Reading the interface of a minibinder against a Xanthomonadaceae transcriptional regulator

The target, a transcriptional regulator from Xanthomonadaceae or possibly one domain of it: MVLTIGINMVFTIPMNPVEHAIEILGSAAALARACHQKPQAITRWRRSGRVPAHHAAAIESATGGTVSRHALRPDVFGAASDTQEVA

The starting binder, 93 residues long: MPRHRRLSRRQAEAVLRELRRRLREERGLENAADEDVQIKIFGIFYEALEEEAGLDEDIEDRFDRYFSKQELSSLSELVDAFAEFAERLVRGQ

Predicted complex (target, then binder):
């Protein structure tokens, strides 16, 4: 059974996980607040697609699990299952 | 051998020239006290810095340290802080 939700606009190819978290939280400022960081901290994160490891759990929690710590820091927490099979 | 990468003065000038060019083309910067507007402006500076001088972990760490101590609420304050940061990179600070 195939369930098509909403418009057939496909955003299934994720941008970097930081951008995905911003989209879920509604703004980059909301992400900064969730991590207790000033706005400029987000700039580096957005470009790298990574966050300091100690913020990864907070972002995972703030996004309801949609953006996992594994996506944010695969070098620390291990890669997502798709990338682990390539190893 | 110093471990801090320095910018040449020519690079610093190129970064700020590119920043000003991009800011002129950008819309929605009128309320630079707004956190999302500031994040956009920081992103523009970061792109200009990467394009004209390149980025590495040292420069990124110094960016974080410098700007974590700033309280900025207007576009002019942000541009002034970017210019000071670029100058610090020239001086190896």
């Amino acid at each position: 059974m195939v369930l098509t939700i909403g418009i057939n606009m496909v955003f299934t190819i994720p941008m970097n996980p930081v951008e995905h978290a911003i989209e879920i939280l509604g703004s980059a400022a909301a992400l900064a607040r969730a991590c207790h960081q000033k706005p400029q901290a987000i700039t580096r994160w957005r470009r790298s697609g990574r966050v300091p490891a100690h913020h990864a759990a907070a972002i995972e929690s703030a996004t309801g699990g949609t953006v996992s710590r594994h996506a944010l820091r695969p070098d620390v927490f291990g890669a997502a299952s798709d990338t682990q099979e390539v190893a | 051998m110093p471990r801090h990468r320095r910018l040449s003065r020519r690079q610093a000038e190129a970064v700020l020239r590119e920043l000003r060019r991009r800011l002129r083309e950008e819309r929605g910067l009128e309320n630079a006290a707004d956190e999302d507007v500031q994040i956009k402006i920081f992103g523009i500076f970061y792109e200009a810095l990467e394009e004209e001088a390149g980025l590495d972990e040292d420069i990124e760490d110094r960016f974080d340290r410098y700007f974590s101590k700033q309280e900025l609420s207007s576009l002019s304050e942000l541009v002034d802080a970017f210019a000071e940061f670029a100058e610090r990179l020239v001086r190896g600070q």

The site is mostly helical and rich in positive charge. The binder's helix 2 runs past target Ala28, Ala29, Arg33, Pro39, Gln40, Ile42, Thr43, Arg44 and Arg47, while helix 3 meets target Gln40, Arg44 and the loop residue Lys38. Every structure and outcome here comes from a prediction model, with nothing measured in an assay. All replacements are in the binder, and each mutant is built from and compared with the incumbent, the best design so far.

1. Problem: What does Y46E, in helix 2, do to the starting design? Solution: The mutant scores below it. Tyr46 packs against target Thr43, Arg44 and Arg47, and with glutamate the model cannot place the binder confidently. An acid looks attractive beside arginines, but this position probably needs nonpolar surface against their long stems.

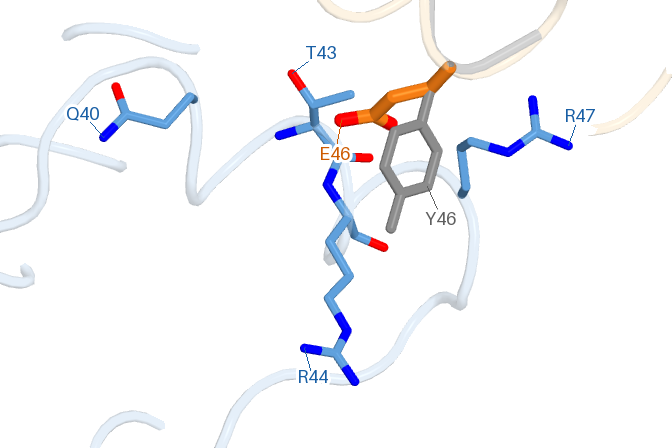
Y46E laid onto the earlier design's pose near target Thr43, Arg44 and Arg47, with the old side chain gray, the new one orange and target residues blue. Dashes in these pictures mark polar contacts in a single prediction; the description keeps to bonds found in a majority of the models.

2. Problem: How does F67L, in helix 3, fare? Solution: It is less likely to bind, by the model. Phe67 lies against target Gln40 and makes a backbone hydrogen bond with it, whereas the mutant has no reliable pose. Leucine stays hydrophobic but may lack the flat face that suits a glutamine amide.

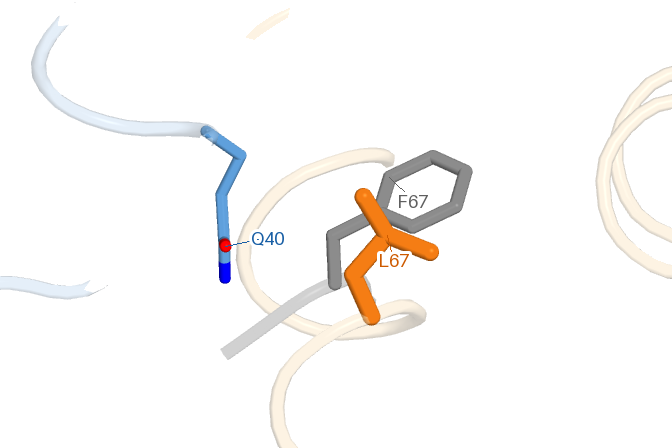
F67L beside target Gln40.

3. Problem: What follows from F42W, in helix 2? Solution: The score falls below the incumbent's. Phe42 rests on target Gln40 and Thr43, and tryptophan leaves the docking uncertain. Its larger ring system may fit this spot poorly.

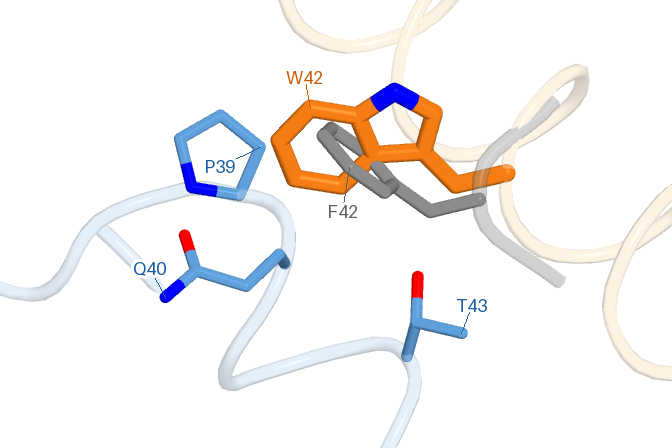
F42W with target Pro39, Gln40 and Thr43.

4. Problem: Where does E50P+K69R stand? Solution: It scores below the incumbent. Glu50, in helix 2, forms a salt bridge with target Arg47, while Lys69, in helix 3, has no steady partner. No dependable complex emerges. Proline removes the charge and disrupts helical hydrogen bonding, making it the likelier cause, although the replacements are not separated.

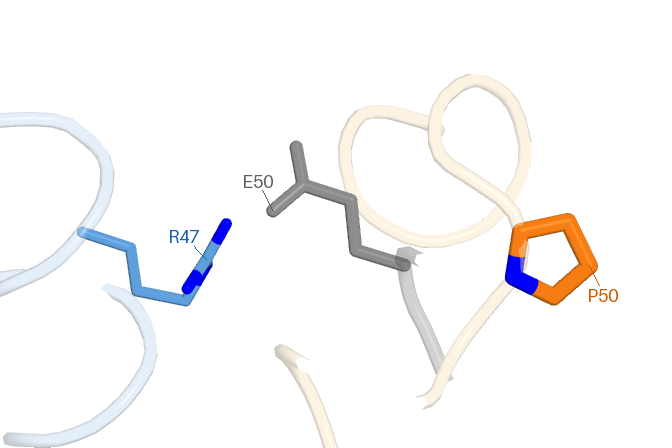
E50P laid onto the earlier design's pose beside target Arg47.

5. Problem: What is the effect of D61Q, in helix 3? Solution: The model finds binding less likely. Asp61 pairs with target Arg44, and neutral glutamine cannot form that salt bridge. The pose becomes uncertain, suggesting that the charge helps in this design.

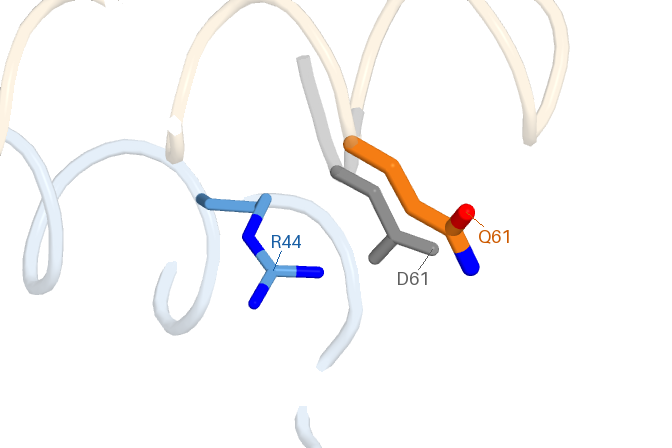
D61Q near target Arg44.

6. Problem: How does Y46W compare? Solution: This mutant scores below the incumbent. Tyrosine's packing on target Thr43, Arg44 and Arg47 gives way to an unresolved placement. Aromatic character is evidently not enough, and tryptophan may be too bulky.

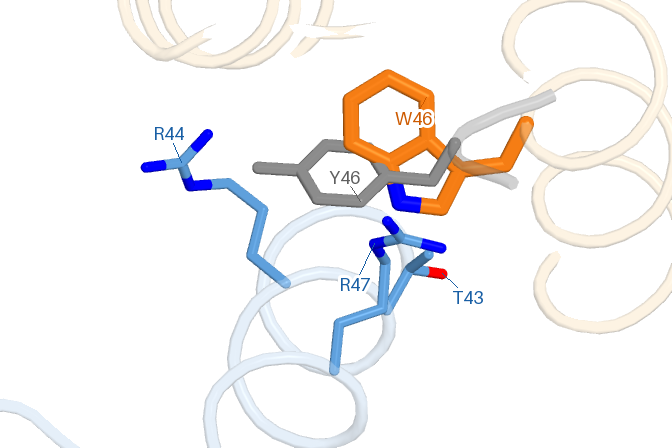
Y46W among target Thr43, Arg44 and Arg47.

7. Problem: What happens with G43S+D64S? Solution: By the model, it is less likely to bind. Gly43, in helix 2, only grazes target Thr43, and Asp64, in helix 3, forms a salt bridge with target Arg44. The mutant docks without confidence. Crowding at position 43, lost charge at 64, or both could be responsible.

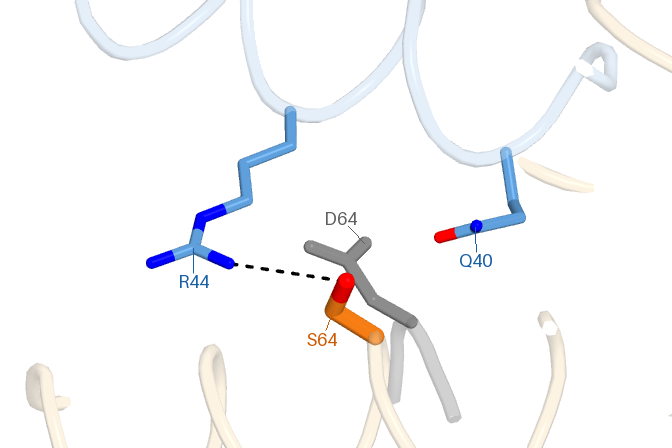
D64S with target Gln40 and Arg44.

8. Problem: How does Y46L compare? Solution: It scores above the incumbent and takes its place. Leucine packs on target Arg47, giving up tyrosine's contacts with target Thr43 and Arg44. Meanwhile, binder Phe63 gains packing on target Gln40, and binder Asp64 on target Arg44. A compact nonpolar side chain may let helix 3 settle differently. Binder Asp61 loses its salt bridge to target Arg44, so that pairing is dispensable here, despite the result with D61Q.

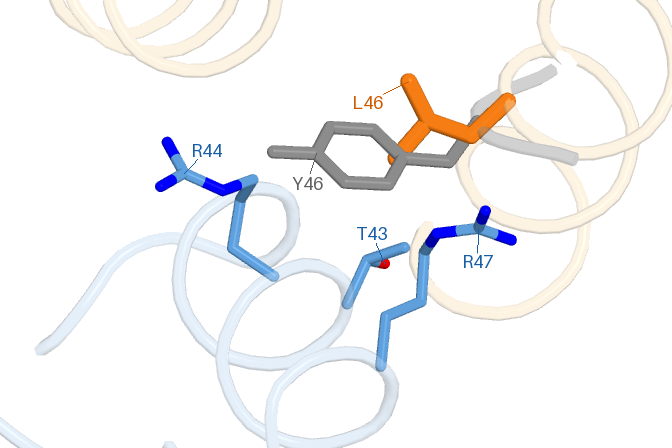
Y46L among target Thr43, Arg44 and Arg47.

9. Problem: What does E60K+S68N, both in helix 3, bring? Solution: The mutant scores far above the incumbent, and both replacements join Leu46. Lys60 packs on target Arg44 as glutamate did, and Asn68 keeps serine's backbone hydrogen bond with target Lys38. Binder Phe67 recovers its backbone hydrogen bond with target Gln40. These modest changes do not explain so large a gain, especially with lysine beside an arginine, and neither replacement can be credited alone.

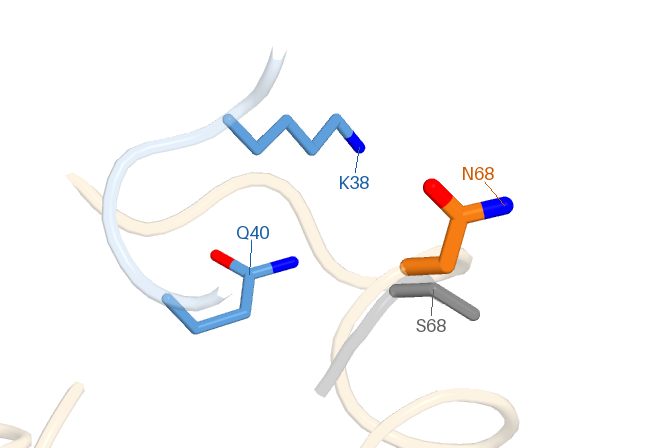
S68N with target Lys38 and Gln40.

10. Problem: What comes of D36E, in helix 2? Solution: It is far less likely to bind, by the model. Asp36 hydrogen-bonds to the backbone of target Ala28 and Ala29 and packs on Ala29. Glutamate keeps the hydrogen bonds but loses the packing. Its extra length may spoil a close fit, though the contacts hardly account for the size of the drop.

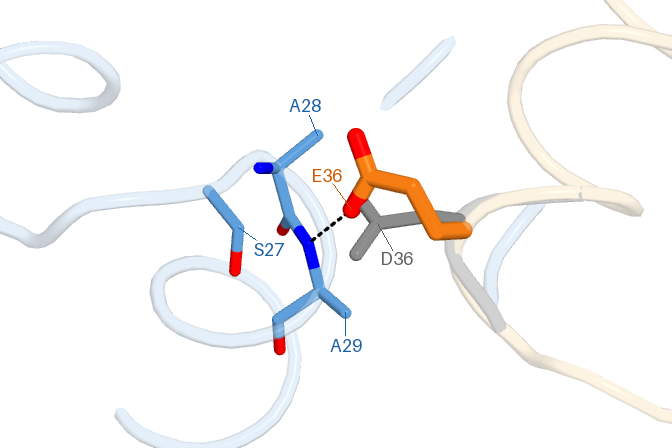
D36E beside target Ser27, Ala28 and Ala29.

11. Problem: Where does E50Q land? Solution: Its score is far below the incumbent's. Glutamine has nearly the shape of Glu50 but lacks the charge for a salt bridge with target Arg47, and the model settles on no trustworthy pose. The charge appears to matter.

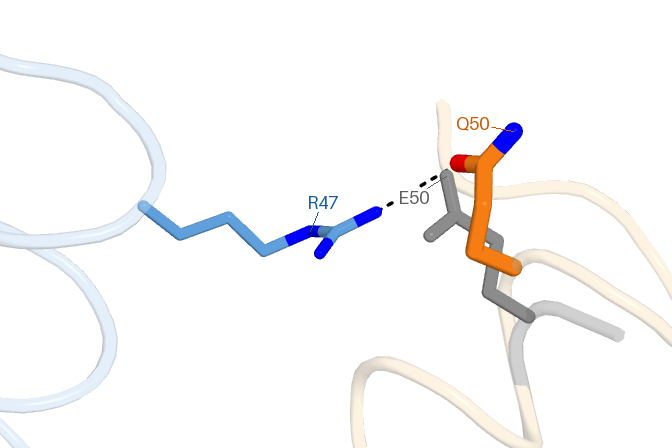
E50Q beside target Arg47.

12. Problem: How does E35D+F63L fare? Solution: The model rates binding far less likely. Glu35, in helix 2, packs on target Ala29 and Pro39 and pairs with target Arg33. Phe63, in helix 3, packs on target Gln40 and Arg44. Both replacements shrink the side chain, so lost packing could explain the uncertain docking, but their shares are unknown.

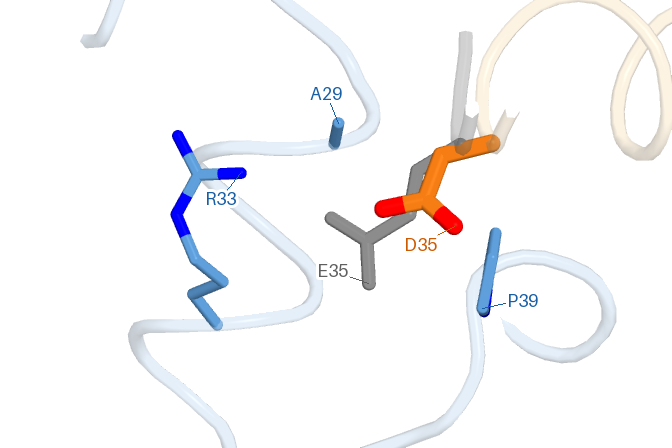
E35D with target Ala29, Arg33 and Pro39.

13. Problem: What about E35L? Solution: It scores above the incumbent, and Leu35 is carried forward with the earlier replacements. Leucine keeps the packing on target Ala29 and Pro39 while giving up the salt bridge with target Arg33. Alanine and proline offer a nonpolar patch, and covering it is apparently worth more than this ion pair.

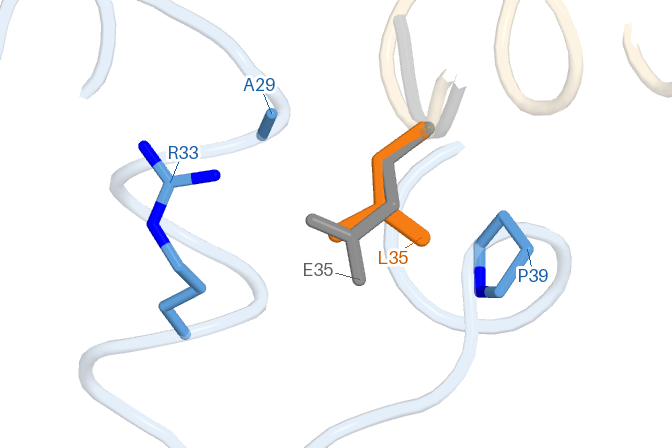
E35L with target Ala29, Arg33 and Pro39.

14. Problem: What results from F42L+Q70L? Solution: The mutant scores far below the incumbent and has no convincing pose. Phe42 now packs on target Pro39, Gln40 and Thr43, and Gln70, in the loop after helix 3, makes a backbone hydrogen bond with target Lys38. Losing the ring, changing the loop, or both may be at fault.

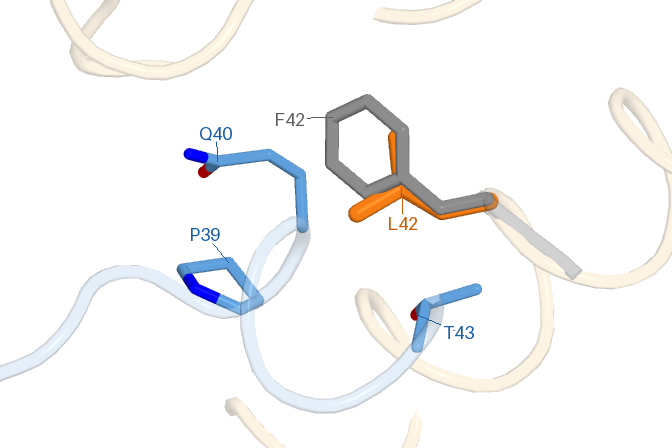
F42L with target Pro39, Gln40 and Thr43.

15. Problem: What does F42H do? Solution: Binding is far less likely, by the model. Histidine offers target Pro39, Gln40 and Thr43 a smaller, more polar ring than Phe42, and the placement becomes unreliable. Taken with tryptophan, this suggests a need for both phenylalanine's size and its nonpolar character.

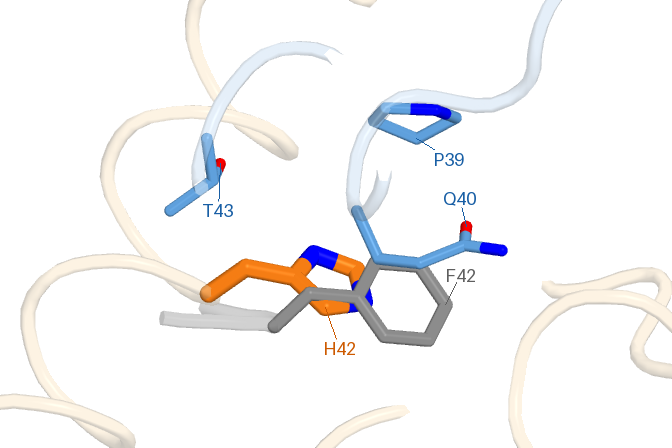
F42H with target Pro39, Gln40 and Thr43.

16. Problem: How does D36L turn out? Solution: It falls far below the incumbent in score. Leucine's side chain cannot make the hydrogen bonds that Asp36 forms with the backbone of target Ala28 and Ala29, and no confident complex remains. Since glutamate also scores far lower, the position seems to need a short polar group.

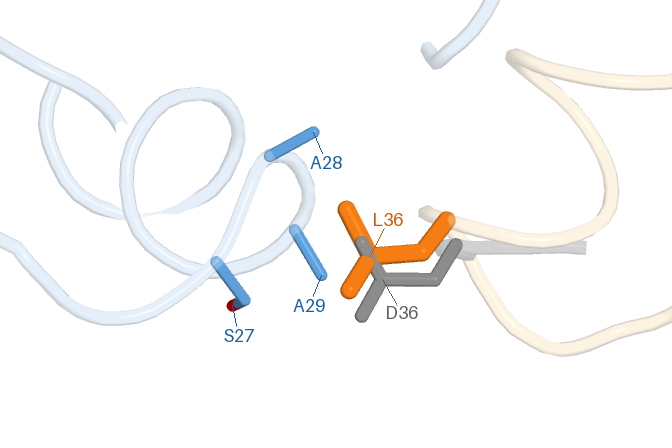
D36L laid onto the earlier design's pose beside target Ser27, Ala28 and Ala29.

17. Problem: How does E50Q fare now that the incumbent carries Leu35? Solution: It scores below the incumbent, though less steeply than before. This time the binder keeps a pose, with Gln50 hydrogen-bonded to target Arg47. That neutral bond appears to be only a partial substitute for the salt bridge.

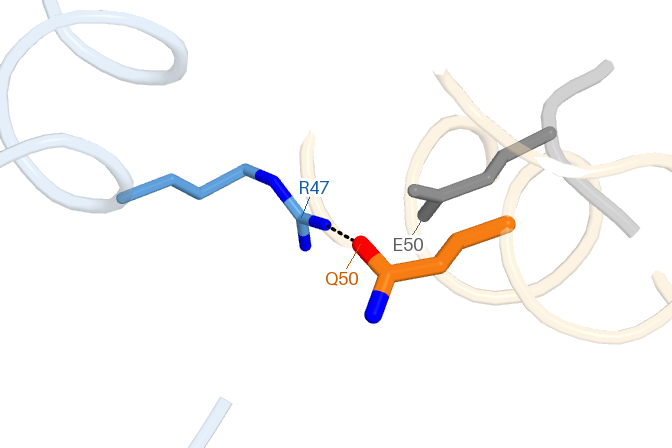
E50Q beside target Arg47.

The best design overall is E35L+Y46L+E60K+S68N, which scores far above the start and has a confidently predicted interface. Its sequence is: MPRHRRLSRRQAEAVLRELRRRLREERGLENAADLDVQIKIFGIFLEALEEEAGLDEDIKDRFDRYFNKQELSSLSELVDAFAEFAERLVRGQ

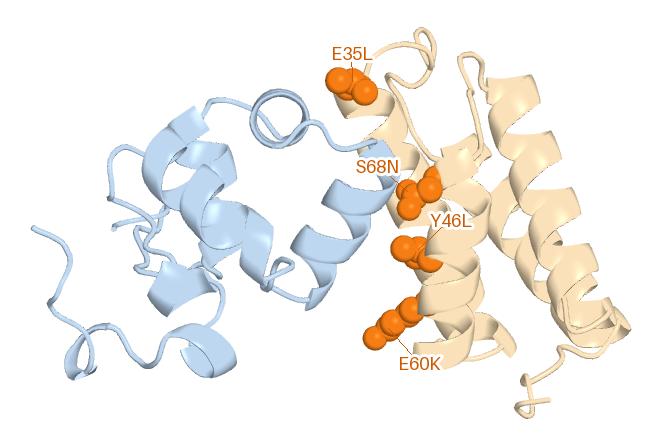
The final complex, with the target pale blue, the binder pale orange and side chains that differ from the start as orange spheres.

What does this target want from a binder? Along helix 2, the predictions favor leucine at 35 over target Ala29 and Pro39, and a short aspartate at 36 against the backbone of target Ala28 and Ala29. They favor phenylalanine at 42 across target Pro39, Gln40 and Thr43, compact leucine at 46 against target Arg44 and Arg47, and negative charge at 50 for Arg47. Binder Ile39, never varied, packs on target Ala28, Pro39 and Ile42.

Along helix 3, the favored design sets Phe63 and Phe67 against target Gln40 and pairs Asp64 with target Arg44, though of these only Phe67 is tested alone. Lys60 and Asn68 are supported as a pair, with Lys60 close to the like charge of target Arg44 and Asn68 hydrogen-bonded to target Gln40. Binder Asn68, Gln70 and Glu71 engage target Lys38.

The predictions disfavor tryptophan at 42 or 46, histidine at 42, leucine at 67, a longer or nonpolar residue at 36, and loss of charge at 50. They also caution against answering every target arginine with an acid: at binder positions 35 and 46, leucine scores above glutamate.